Interviewer: The target is a CoA-binding domain-containing protein: MQDLINEFISQKRFAIVGATDDPQKYGNEIFKNLRSRGYEVYPVNPRLKELEGSKCYPTLSDIPVKVDVVDIVVPPTVAEEVVKEAKRLGLECIWLQPGAESEAIVSFCQENGMKVVYNVCVMMN

The starting antibody Fv, numbered sequentially along each chain, is: VH: EVKLVESGGGLVKPGGSLKLSCAASGFTFKNYDLSWVRQTPEKRLEWVATIAFDLGSTYSLDSVKGRFTFFRDNARNTLYLQMSSLRSEDTAMYFCSRFDSSTGLDYWGQGTLVTVSS VL: DVLMTQTPLSLPVGLGDQASISCRSSQSLLYYLGINYLEWYLQKPGQSPKLLIYKASNRASGVPDRFSGSGSGTDFTLKISRVEAEDLGVYYCFQVLDTPPTFGGGTKLEIK

Folding the sequences together gives this model.
């Protein structure tokens, strides 16, 4: 797990699925944290057009570049659909934040050759 | 056959402690998230916590953080809830439920009653 | 927290009649790829709750086709086309999109 974590944090472009403008939500903290660390951050939230000066995208397929890491900050029922779309788009690096993971999602990633980090917070790494 | 059996409930005074258990069988326990859901005397349902599969990360109501500790023992197929600093509003039937990310809380135990009263 | 409001609180019905139960959420449950993250549960007398419907309209395994869920966004409906005695109990809607996930207050289905 730690080698995958190191590989993911060495990348540049992060999609944040579940980024939000609610300062009491985990997706807000993660967006601010990653942006402050110099990553190219692509917030994904079907409810938002913009997040703190950045364009916000309804889905992964709406992002105009191929991101390096998909960082998932939504409940597992939502995350399951996100990883299926990530596979369809050829996105191979999945980070499931605490609260986003299930065994079914992790198995799906592994069975489809997708690298998956779970059970660890991106902000603590 | 999926089965979940809660135990450890009882009568306790405010400020007291209890440890609840949920014994599971009929499925690969370590592969599933498990949840605690409580039902108040007024019959309201309230999600309390989810304990993630395998490694056991926990997500819970803010009102129980610092008072309730959740953990799972995959070798014994058992989920635990350690309650402390109990309040009258914690009085409820506590259910253990299996979580499936595709469908939801698909199997529930019969519950164990916790009564917090002076 | 997302407030879930069910109506009616109590629904007396004759056997064989259609029943309709409403659930409203304080925030939209329509999200990624147009999916609604709402579930329905039935708690029969003396029993624990059981899952009936997930993602607003999909029946859980073993649930009869007389149960149907519909709606989108903030307004959802559970229908029972021909009520049977085994359908009596309290129905709860449940949102699983926003943390904490939250239940509605319940609708008691009872025979006239």

Designer: Structures and the effects of each swap are computed predictions, not measurements.

Interviewer: We begin with VH F53I and S57D, plus VL I35Q and Y37N. F53 rests against target E101, S102, E103, V106 and Y118, and S57 hydrogen-bonds to target N119. I35 touches target E81, and Y37 target T77 and V78. What happens to binding?

Designer: Predicted binding is greatly reduced, with no reliable pose. Losing two aromatic surfaces may matter, but four simultaneous swaps obscure the cause.

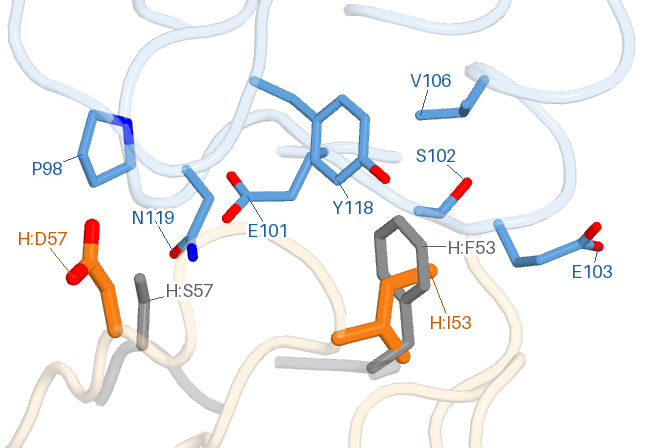
VH F53I and S57D overlaid on the starting pose near target E101 and N119, with old side chains gray, new ones orange and target residues blue. Dashes in these pictures mark polar contacts in a single prediction; the text follows the consensus of the predictions, so the two can differ.

Interviewer: Next come VH N31K, at a contact with target E103, and VL D98E, at a salt bridge to target R47. True or false: they favor binding.

Designer: False; predicted binding is about the same. K31 still touches E103, and the longer E98 reaches both target K25 and R47, without evident benefit. The starting design remains the current lead.

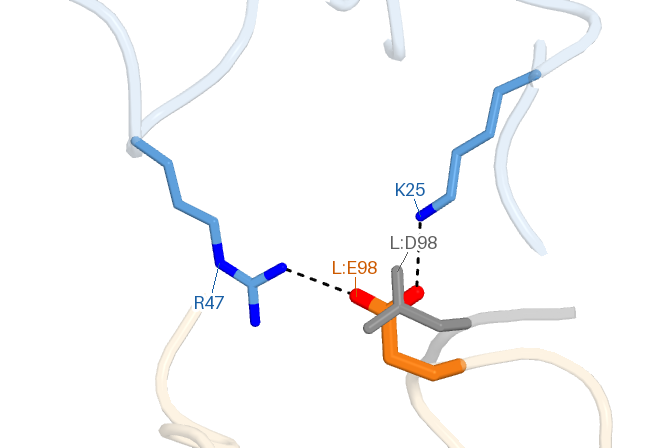
VL D98E with target K25 and R47.

Interviewer: Imagine VH N31Y, beside target E103, with VL Y32I. Y32, in CDR-L1, lies against target T59, E81, V82 and E85, hydrogen-bonding to E85 and the L60 backbone. How would affinity compare?

Designer: Much lower, by prediction, and the placement is uncertain. Isoleucine has neither tyrosine's reach nor its hydroxyl, a plausible cause, though N31Y may contribute.

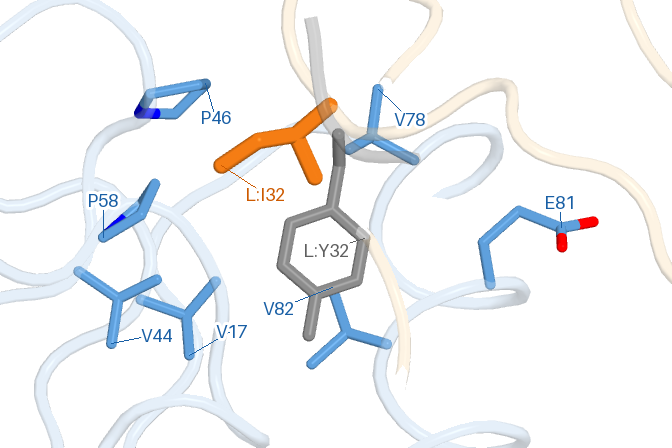
VL Y32I near target V78, E81 and V82.

Interviewer: Rate VH Y59K with VL L97Y. Y59 touches target G99 and hydrogen-bonds to its backbone, while L97 leans on target R47.

Designer: Strongly negative for predicted affinity, most likely. No dependable pose emerges. Flexible lysine may cover that glycine less well than a flat ring, or the new tyrosine may crowd R47.

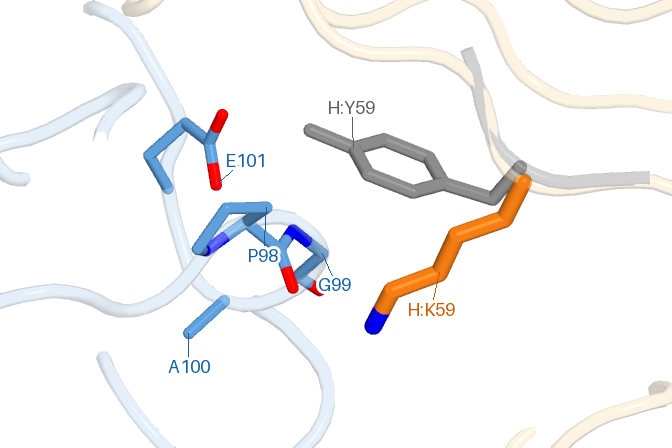
VH Y59K overlaid on the starting pose near target G99.

Interviewer: In CDR-H3, VH S101 touches target P76 and hydrogen-bonds to target E80 and S102. Is VH S101F deleterious alongside VL L97I, at the target R47 contact?

Designer: Yes, severely, in the prediction. F101 spreads over more of the target, including A104 and I105, but loses both hydrogen bonds, and I97 only grazes R47. Extra hydrophobic contact apparently cannot offset those losses.

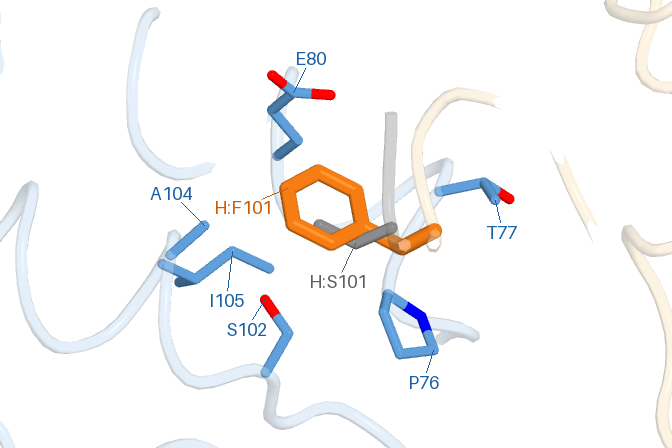
VH S101F among target P76, E80, S102 and I105.

Interviewer: Now pair VH S101F, at that same polar site, with VL V96Y, where valine brushes target P75 and T77. Harmful or helpful?

Designer: Very harmful to modelled binding, apparently. Y96 settles against both residues, but VH F99 loses target T77, and F101 again makes no hydrogen bonds. Two setbacks sharing phenylalanine suggest it fits poorly here.

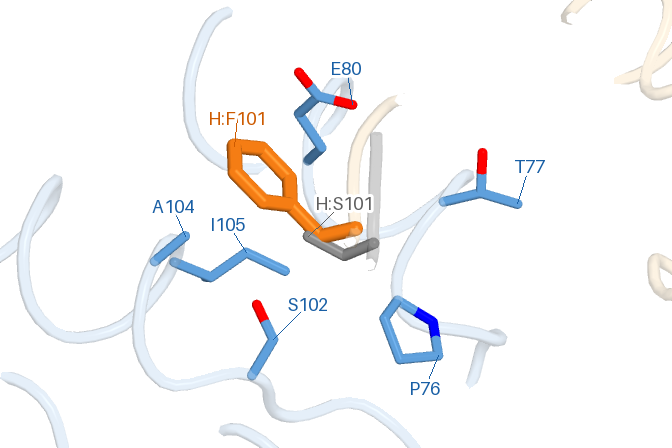
VH S101F near target P76 and S102.

Interviewer: What follows from VH S101T, again beside target P76, E80 and S102, with VL L30E, where leucine has no stable contact?

Designer: Enhanced predicted binding, so this becomes the current lead. T101 keeps the hydrogen bond to target S102 and adds packing against E80 and I105, while E30 makes no lasting contact. A methyl added without sacrificing the hydroxyl is the likelier explanation, though it is not isolated.

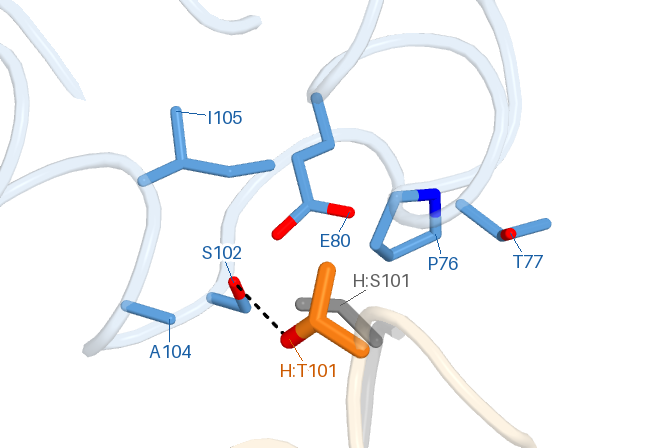
VH S101T among target P76, E80, S102 and I105.

Interviewer: Take VH Y59R and S102D, with VL Y32R and T99S. Y59 holds target G99, VH S102 hydrogen-bonds to target E80, Y32 sits among target L60, V82 and E85, and T99 grazes target K25. True or false: binding benefits.

Designer: False; it is strongly disfavored in the model, with no trustworthy pose. Even near glutamates, arginine may be a poor substitute for tyrosine's ring, but any of these swaps could contribute.

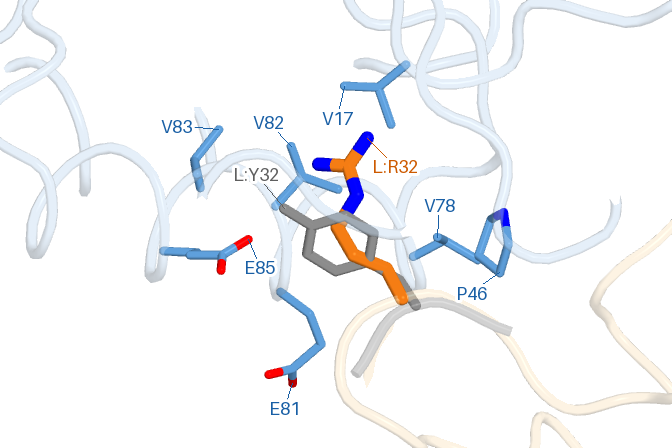
VL Y32R overlaid on the current lead's pose near target E81, V82 and E85.

Interviewer: Suppose we make VH N31V, beside target E103, and VL Y31A, I35L and V96S. Y31 covers target N45, P46, R47, V74 and V78, I35 meets target E81, and V96 skims target P75 and T77. And the affinity?

Designer: Expected to be far lower, and the complex is poorly defined. Alanine would leave most of Y31's broad patch uncovered, making it my main suspect.

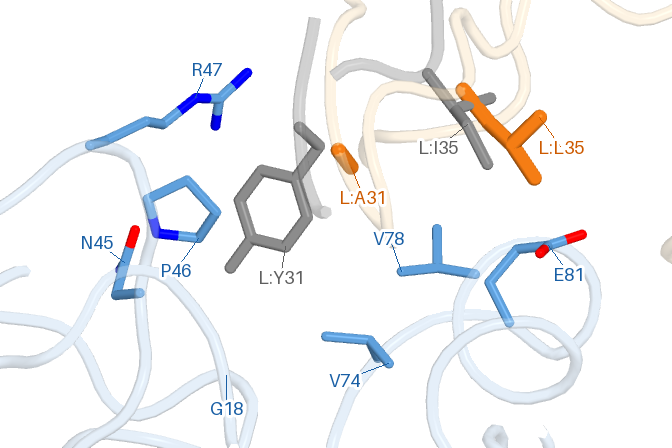
VL Y31A and I35L overlaid on the current lead's pose near target P46, V78 and E81.

Interviewer: How do you rate VH S102D with VL S28E? The serines hydrogen-bond to target E80 and, through the S28 backbone, target R47.

Designer: Negative for predicted affinity, most likely. D102 puts a negative charge near target E80 and E81, which probably repel it. E28 keeps its backbone bond, but VL D98 loses its salt bridge to R47.

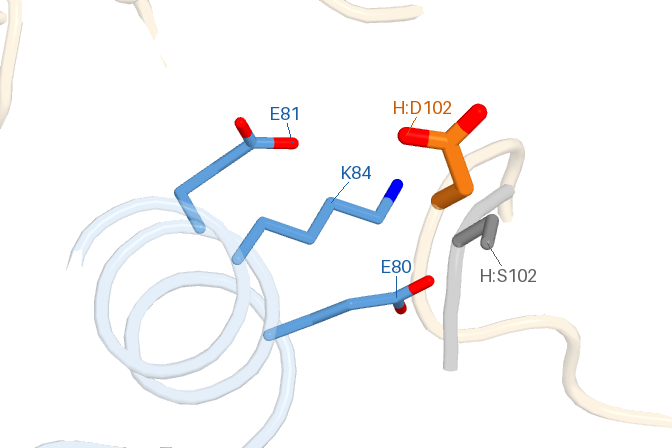
VH S102D with target E80, E81 and K84.

Interviewer: This round combines VH N31K, at the target E103 contact, with VH A52S, where alanine has no regular partner. Is that deleterious?

Designer: No, it is predicted to be advantageous and becomes the current lead. K31 retains E103, S52 brushes target E101, and VH D54 gains a hydrogen bond to target N119. N31K brought no gain with its earlier partner, so a subtle CDR-H2 adjustment may be responsible.

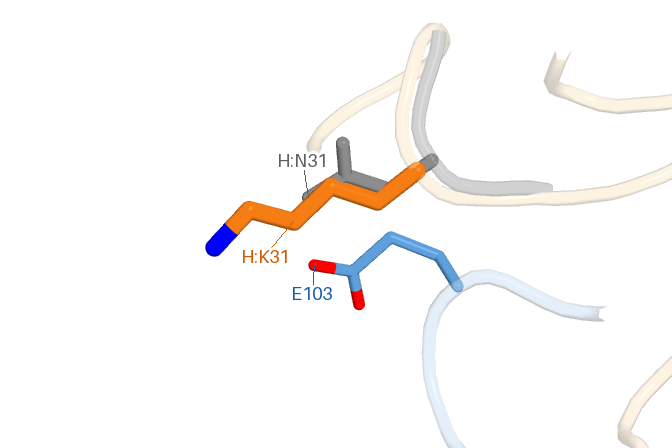
VH N31K beside target E103.

Interviewer: Consider VH F53P and S102R, with VL Y31R and Y37R. F53 covers target E101 to E103 and Y118, VH S102 bonds to target E80, and the tyrosines flank target V78. Helpful or harmful?

Designer: Badly harmful to predicted binding, leaving no credible pose. Three rings disappear together, and charged arginines probably suit the nonpolar surface around V78 poorly.

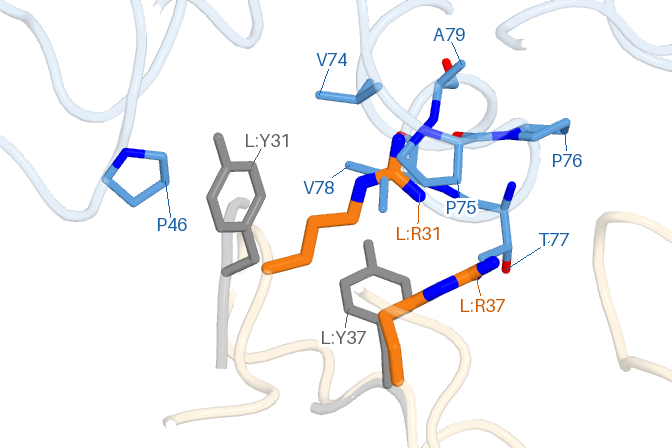
VL Y31R and Y37R overlaid on the current lead's pose near target P46, T77 and V78.

Interviewer: Summarise VH T101L with VL E30Y, Y32M and D98Y. T101 hydrogen-bonds to target T77 and S102, and Y32 to target L60 and E85. E30 grazes target R47, which D98 salt-bridges.

Designer: Sharply reduced computed binding, without a convincing pose. These swaps remove two bonding hydroxyls and the salt bridge's acid, so blame cannot be assigned to one.

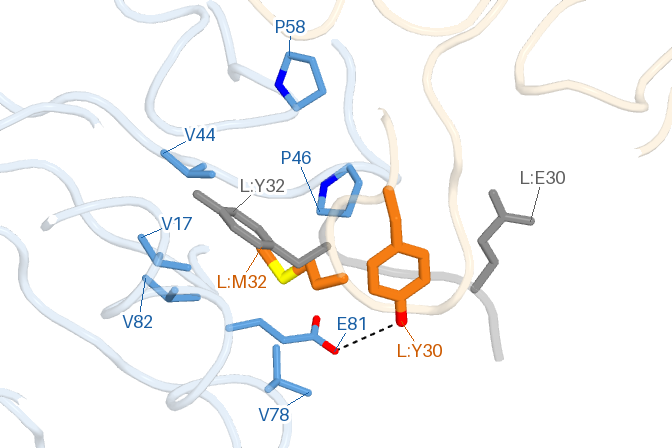
VL Y32M and E30Y near target P46, V78 and V82.

Interviewer: True or false: VH T101I with VL T99D favors binding. T101 has those hydrogen bonds and touches target P76, E80 and I105; T99 just reaches target K25.

Designer: False; the model disfavors it. I101 keeps the packing but loses both bonds, and D99 finds no steady partner. Isoleucine is branched like threonine, so the missing hydroxyl may be what matters.

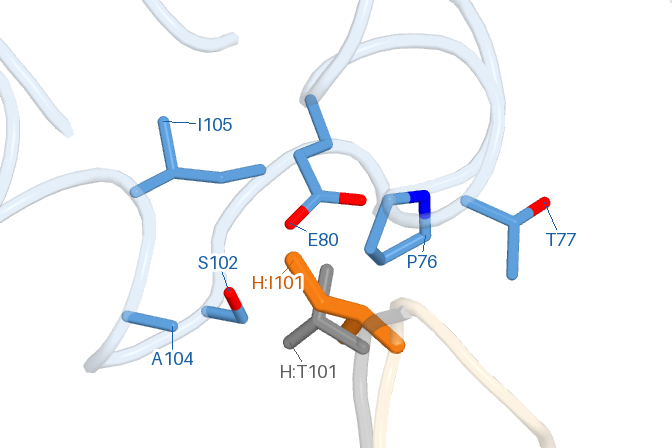
VH T101I among target P76, T77, S102 and I105.

Interviewer: Picture VH D33N, L55G and F99V, with VL D98E. D33 skims target E101, L55 now has no stable contact, F99 touches target P76, and D98 pairs with target R47. How does affinity compare?

Designer: Higher, by prediction, and this becomes the current lead. N33 hydrogen-bonds to the target E101 backbone and touches target S102. E98 bridges K25 and R47, while G55 and V99 lack steady contacts. D98E brought no gain earlier, so neutralizing an acid near E101 is an appealing but unproven explanation.

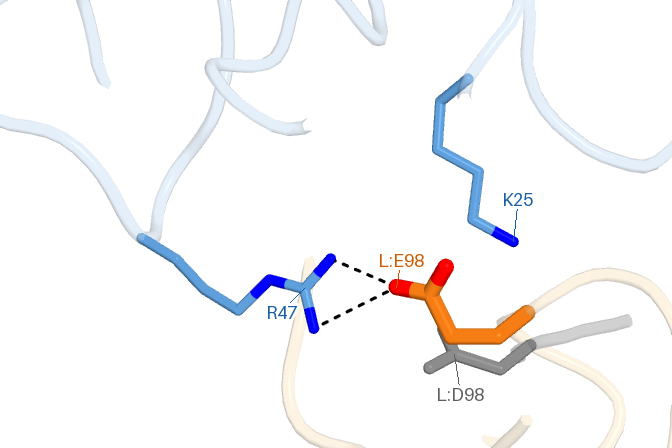
VL D98E between target K25 and R47.

Interviewer: Rate VH D54K with VH T101S. D54 hydrogen-bonds to target N119, and T101 touches target P76, E80, S102 and I105.

Designer: Most likely negative for predicted affinity. K54 loses the N119 bond and only brushes target Y118. S101 keeps its hydrogen bonds but, of that packing, retains only P76. Either loss could explain the decline.

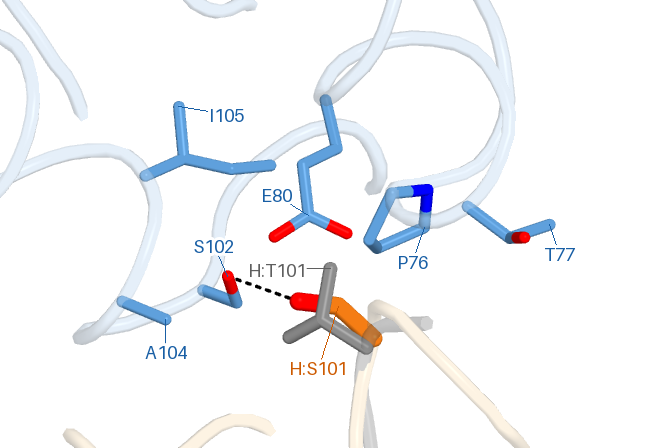
VH T101S among target P76, E80, S102 and I105.

Interviewer: Which design comes out best overall?

Designer: The current lead, carrying VH N31K, D33N, A52S, L55G, F99V and S101T, with VL L30E and D98E. Its interface is confidently modelled, and its predicted binding is far better than at the start.

Its sequence is: VH: EVKLVESGGGLVKPGGSLKLSCAASGFTFKKYNLSWVRQTPEKRLEWVATISFDGGSTYSLDSVKGRFTFFRDNARNTLYLQMSSLRSEDTAMYFCSRVDTSTGLDYWGQGTLVTVSS VL: DVLMTQTPLSLPVGLGDQASISCRSSQSLEYYLGINYLEWYLQKPGQSPKLLIYKASNRASGVPDRFSGSGSGTDFTLKISRVEAEDLGVYYCFQVLETPPTFGGGTKLEIK

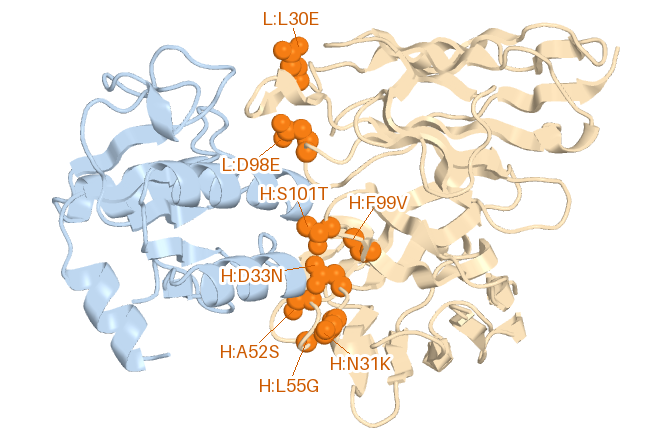
The final complex, with the target pale blue, the binder pale orange and changed side chains as orange spheres.

Interviewer: What does this target want from a binder?

Designer: The predictions favor keeping the aromatic anchors: VL Y31 and Y37 around target V78, VL Y32 by target L60 and E85, VH F53 over target E101 to E103, and VH Y59 on target G99. Every round replacing any of them loses the pose, though always with other swaps present.

At VH 101 they favor threonine, which offers both a hydroxyl and modest packing. Small neutral polar residues appear to suit the acidic surface: VH N33 and S52 by target E101, and VH S102 by target E80. They also support keeping VH D54 by target N119, VL K55 paired with target E81, and an acid at VL 98 facing target R47. Avoid purely hydrophobic side chains at VH 101, negative charge beside target E80 and E81, and trading the anchoring rings for charged or smaller residues.